Interviewer: What chemical problem does this site on bacterial phosphoglycerate mutase pose?

Designer: It mixes arginines and lysines with nonpolar side chains, so a binder must accommodate charge while covering greasy surface. Every structure and outcome here is a computed prediction about the interface, not a measurement.

Interviewer: The target reads: MTLLLLVRHGHTPTAGKILTGWSRGVHLTERGREQARALAERLDGVPVQAIYSSPLERCRETAAPLARARGLEVRTRRDLLEVDYGEWTGRSIRQLARTKLWGSVQRSPSSVRFPGGETLRGVQARSVDAVRAIAEEHLDGTVVIVTHADVVRLLLADLAGMHLDLYQRLAVEPGSVSAVTLHDGHARILKVNDTGDLSSLAPAPPSGKRTPRRRPKVEG

The starting minibinder, our first template, reads: GLRLYDIIIRDGNAILEAEDDDGNDITIIASVWIYDDDDDDDYYIQFNRVWVFDDDDDDVLYQYYDYDLEEELSEIITDHLRRRRRR

How well does it bind after the swaps N13->S, W51->Y and F53->Y?

Designer: Probably about as well as before, so the template stays. In the binder's second strand, S13 loses asparagine's hydrogen bonds to target A97 and W102. In the fourth, Y53 gains one to the target's G16 backbone, while the smaller Y51 loses touch with target I93 and W102. Gains and losses may cancel.

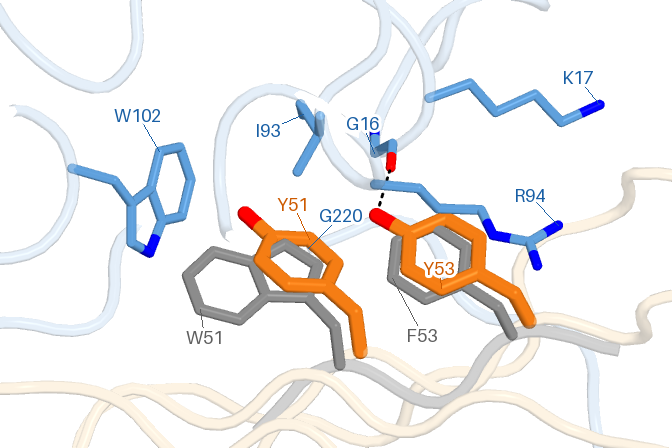
F53->Y and W51->Y near target G16, I93, R94 and W102, with old side chains gray, new ones orange and target residues blue. Dashes in these pictures mark polar contacts in a single prediction; the description keeps to bonds found in a majority of the models.

Interviewer: Weaker or stronger with N13->S, F53->Y and E71->Q?

Designer: Stronger, by prediction, and this becomes the template. The pose shifts, S13 again only grazes the target, and Y53 again bonds to target G16. Helix residue 71 has no lasting contact either way. Keeping W51's broad ring may explain the difference from the previous variant, though E71->Q could contribute.

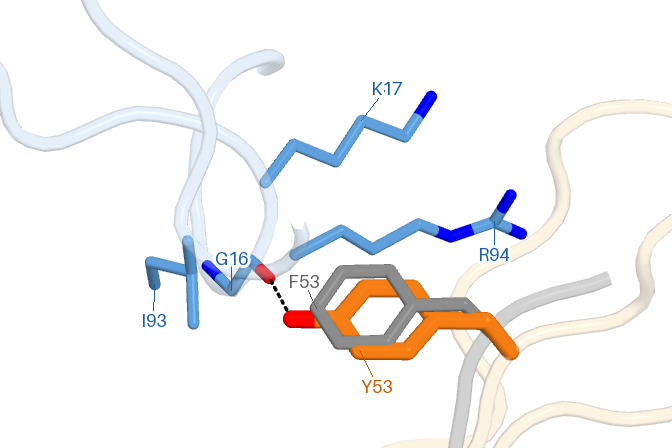
F53->Y near target G16, K17, I93 and R94.

Interviewer: Do S31->A, W33->R and D66->K improve recognition?

Designer: Yes, predicted recognition improves, and all three enter the template. In the third strand, A31 trades a hydrogen bond to target Q106 for nonpolar contact with W102. R33 lies along target Q106 and R107, where tryptophan met R107 and L166, and loop residue K66 stays clear. As the pose shifts, binder G12 and S13 hydrogen-bond to target W102 and A97. No single swap can take the credit.

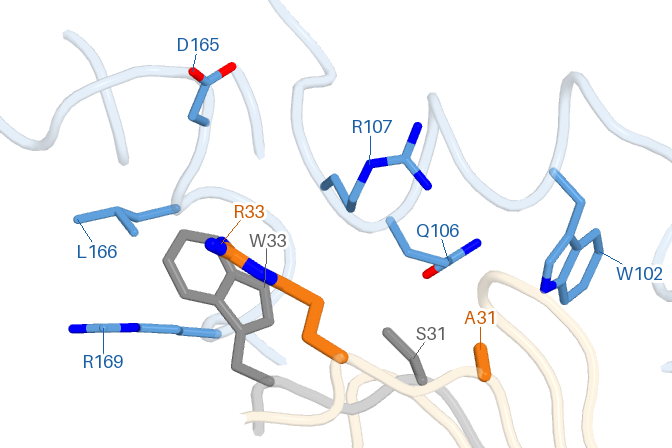
W33->R and S31->A near target W102, Q106, R107 and L166.

Interviewer: Are R10->F and D11->N harmful or helpful?

Designer: Very harmful in the model, which cannot place this variant reliably. Binder R10, in the first strand, was hydrogen-bonded to the target's R98 backbone, and loop residue D11 formed a salt bridge with target R107. Phenylalanine lacks that donor and asparagine that charge, so either loss could matter.

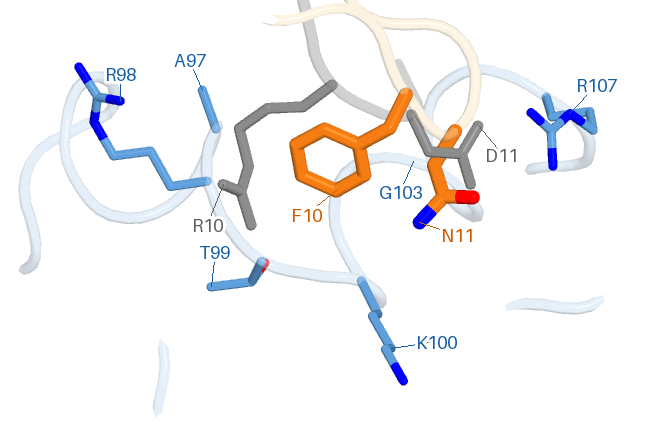
D11->N and R10->F near target R98 and R107.

Interviewer: What happens to binding after E19->W and D58->Q?

Designer: It is probably far weaker. The binder's strand residue 19 loses contact with target R213, and neutral Q58 cannot keep the loop's salt bridge to target R94. The pose moves too. Both swaps remove acids facing a basic surface, a plausible cost.

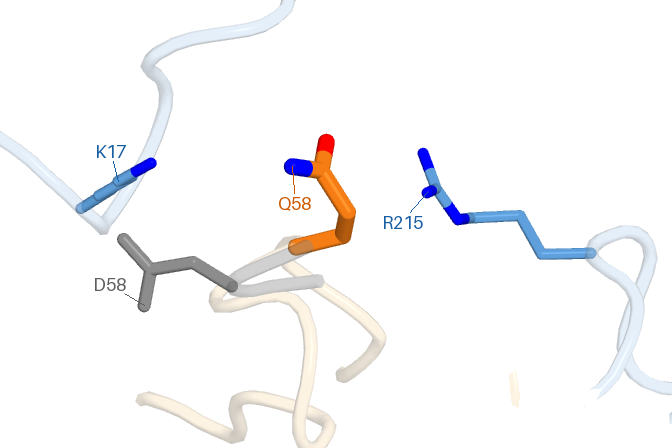
D58->Q near target K17 and R215, with the old binder laid onto the new pose.

Interviewer: Does the binder come out weaker or stronger with I8->D and D57->T?

Designer: Stronger in the prediction, making this the template. In the first strand, I8 only brushed target R98, whereas D8 forms a salt bridge with it. Loop residue 57 has no steady contact before or after. The new charge pair is the likelier cause, although the swaps come together.

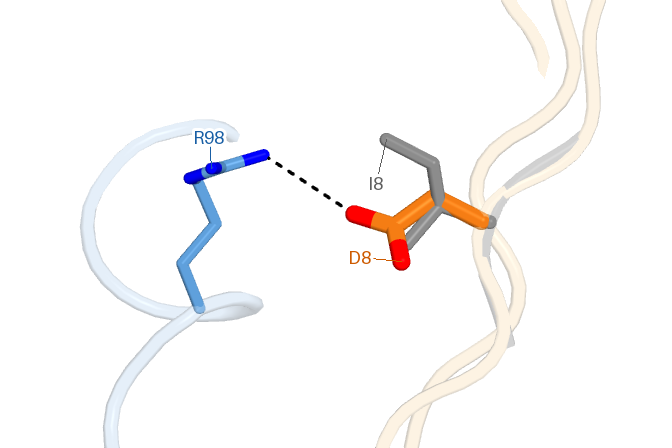
I8->D beside target R98.

Interviewer: Is recognition better with R33->D, D56->Y and Y64->H?

Designer: No, predicted recognition worsens greatly. D33 pairs with target R169 but leaves Q106 and R107, and the pose shifts. In the binder's loop, shorter H64 loses tyrosine's hydrogen bond to target R8 and its contact with P174, while position 56 stays clear. A new salt bridge apparently cannot repay those losses.

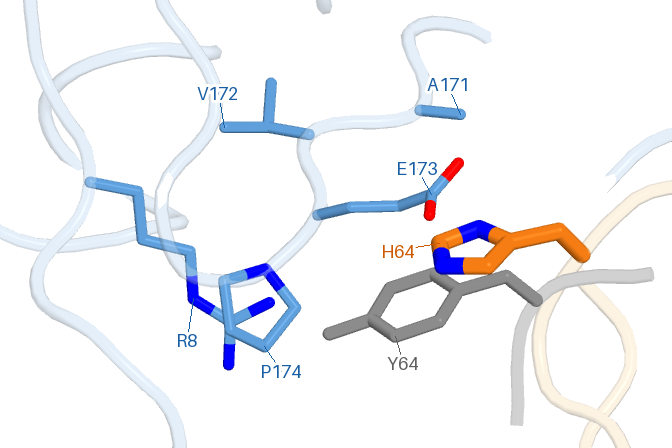
Y64->H near target R8, E173 and P174.

Interviewer: Do G12->V, D22->Y and A31->S help or harm the complex?

Designer: They are predicted to harm it badly. V12 touches target G103, Q106 and R107, but glycine's backbone bond to W102 disappears, perhaps because this loop needs glycine's flexibility. Binder S31 turns from target W102 back to Q106, and loop residue 22 moves from target S207 to P206.

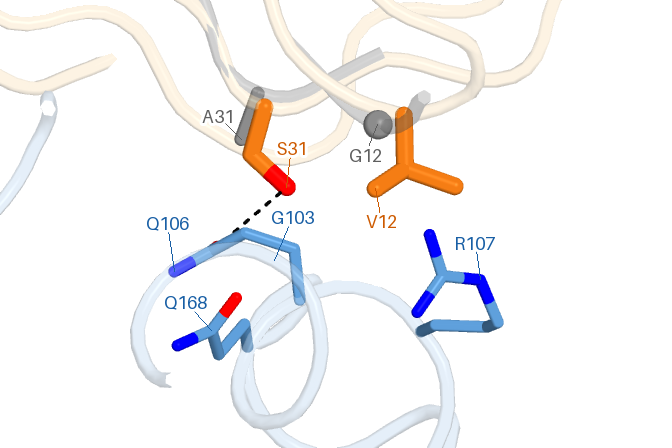
G12->V and A31->S near target G103, Q106 and R107, with the old binder laid onto the new pose.

Interviewer: How does binding fare after I15->P and E17->D?

Designer: Probably much less well. P15 still meets target R98, and binder residue 17 has no steady contact in either form. But proline removes a backbone hydrogen-bond donor and may distort the second strand. The pose shifts, and binder D8 and R10 both leave target R98.

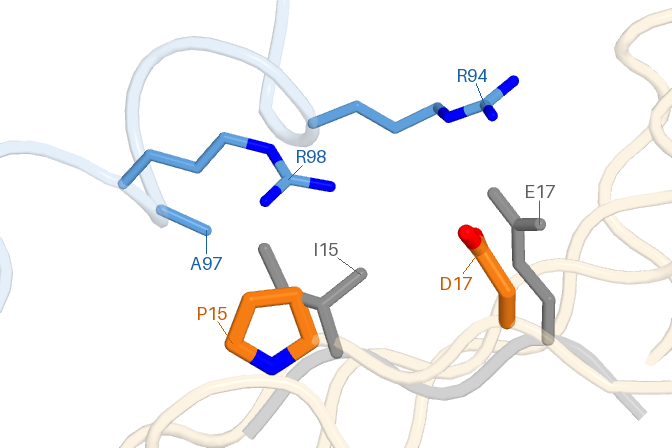
I15->P and E17->D near target R94, A97 and R98.

Interviewer: Weaker or stronger with E17->R and Y53->L?

Designer: Weaker, as modelled. L53 rests against target R94 but has no hydroxyl to bond with the G16 backbone. Binder R17 finds no lasting partner, though its positive charge may be unwelcome near this basic surface.

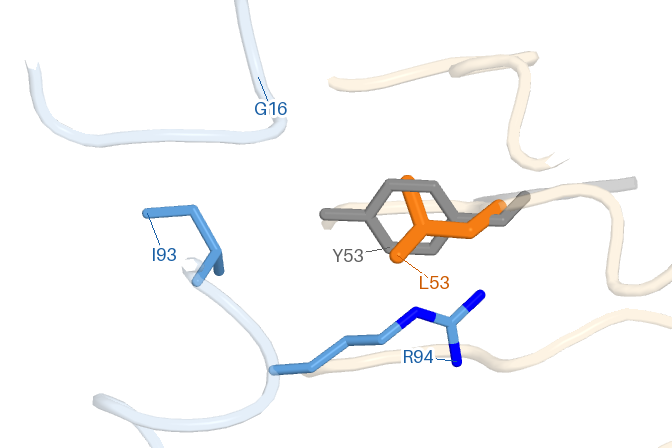
Y53->L near target G16, I93 and R94.

Interviewer: Do S13->A and D22->E improve recognition?

Designer: No, predicted recognition is about the same, and the template stands. A13 still touches target A97 without serine's hydrogen bond, and E22 has only glancing contact with target S207. Binder D8's salt bridge also lapses, suggesting that neither it nor the serine bond is indispensable.

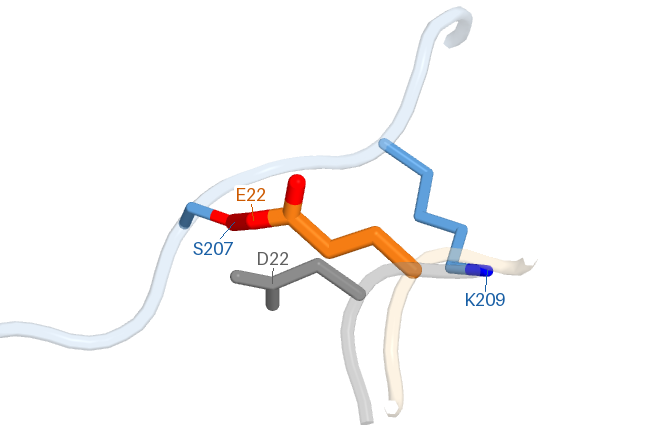
D22->E near target S207 and K209.

Interviewer: Harmful or helpful: D11->Y, D25->Q and Y65->T?

Designer: Harmful, the model says. Y11 gives up the salt bridge to target R107 and lies against R98, T99 and K100 in a shifted pose. The smaller loop residue T65 loses target L201, while binder position 25 only skims target R214, as before. Lost charge pairing and lost nonpolar cover could both contribute.

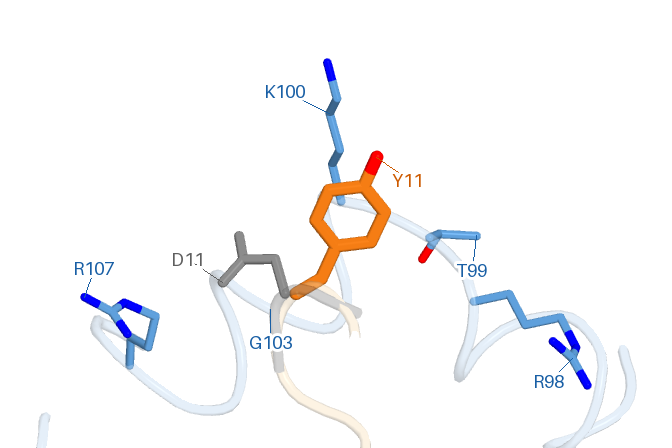
D11->Y near target R98, T99, K100 and R107.

Interviewer: How well does it bind after Y5->F and I29->T?

Designer: Probably far less well, with no dependable placement emerging. Binder Y5 hardly reached target R214, but I29, in the third strand, sat against target I93 and R94. Making that contact smaller and more polar is the likelier problem.

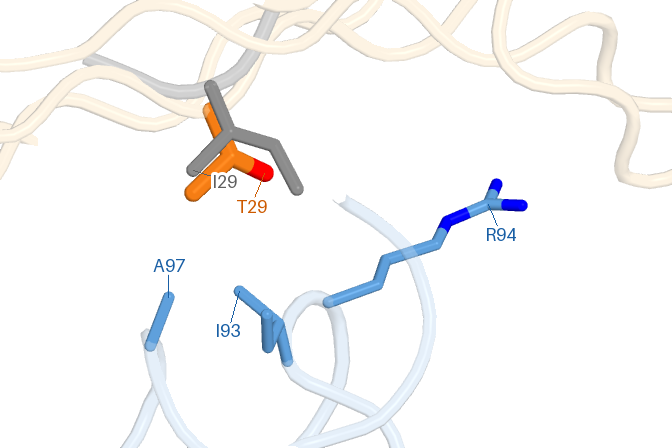
I29->T near target I93, R94 and A97.

Interviewer: Which way does binding go with D8->Y, I15->V and R33->M?

Designer: It is predicted to weaken. Y8 replaces the salt bridge to target R98 with side-chain contact and a hydrogen bond to its backbone, and V15 still touches R98. M33 keeps target R107 but loses Q106, and binder A31 leaves target W102. The cost may be spread across these changes.

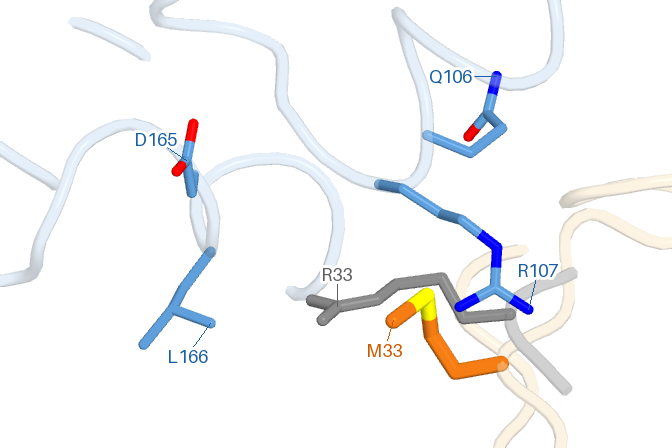
R33->M near target Q106, R107, D165 and L166.

Interviewer: Do N24->L, I29->F and Y62->F give better recognition?

Designer: No, computed recognition falls sharply. L24 picks up target R210, and loop residue 62 loses a faint contact with target A204. F29 leaves target I93, spanning R94, A97 and R98 instead. Its bulk may drive the shift in pose, in which binder G12 and D8 lose their bonds to the target.

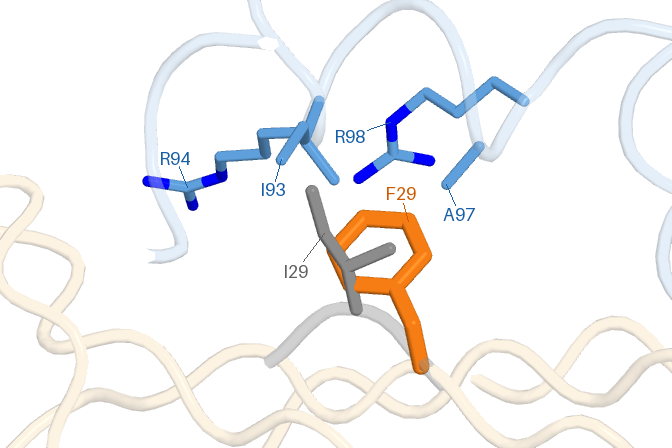
I29->F near target I93, R94, A97 and R98.

Interviewer: Are D8->Q, D11->K and D58->E helpful or harmful?

Designer: Strongly harmful, by prediction. Q8 keeps only a hydrogen bond to target R98, and K11 puts positive charge beside target R107. E58 retains the backbone bond to target K17 but loses the salt bridge D58 makes with it in this template. Weakened charge pairing is a likely explanation.

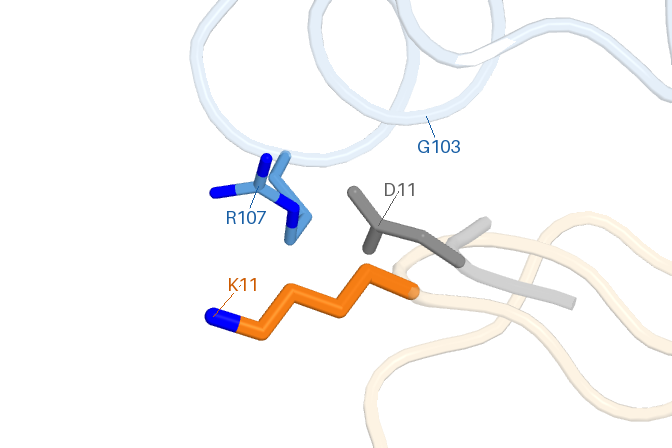
D11->K near target G103 and R107.

Interviewer: Which design is best overall?

Designer: The template carrying I8->D, N13->S, S31->A, W33->R, F53->Y, D57->T, D66->K and E71->Q. It is predicted to bind far better than the start, with a confidently modelled interface.

Its sequence is: GLRLYDIDIRDGSAILEAEDDDGNDITIIAAVRIYDDDDDDDYYIQFNRVWVYDDDTDDVLYQYYKYDLEQELSEIITDHLRRRRRR

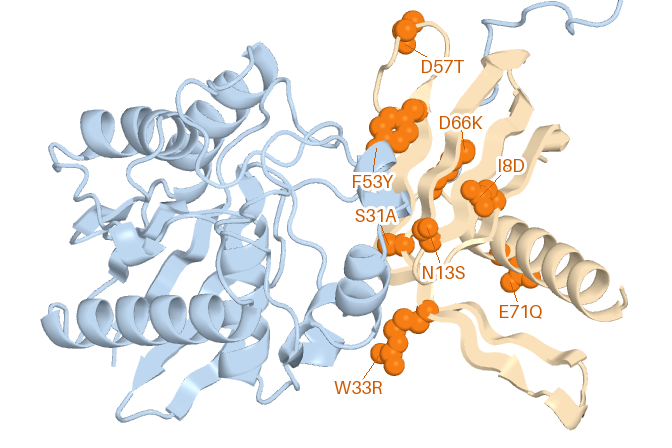
The final complex, with the target pale blue, the binder pale orange and side chains that differ from the start as orange spheres.

Interviewer: So what does this target want from a binder?

Designer: The predictions favor aspartates at binder positions 8, 11 and 58, facing target R98, R107 and K17. They favor nonpolar cover of target I93 and W102 by binder I29, A31 and W51, with glycine at 12 for a backbone bond to W102. Binder Y53 and Y64 supply hydrogen bonds to target G16 and R8, Y65 covers target L201, and R33 lies along target Q106 and R107. Position 13 tolerates serine or alanine.

Since swaps come in groups, these preferences are inferences. The predictions argue against removing the facing acids, putting proline in the second strand, enlarging G12, or replacing I29 with something polar or bulky.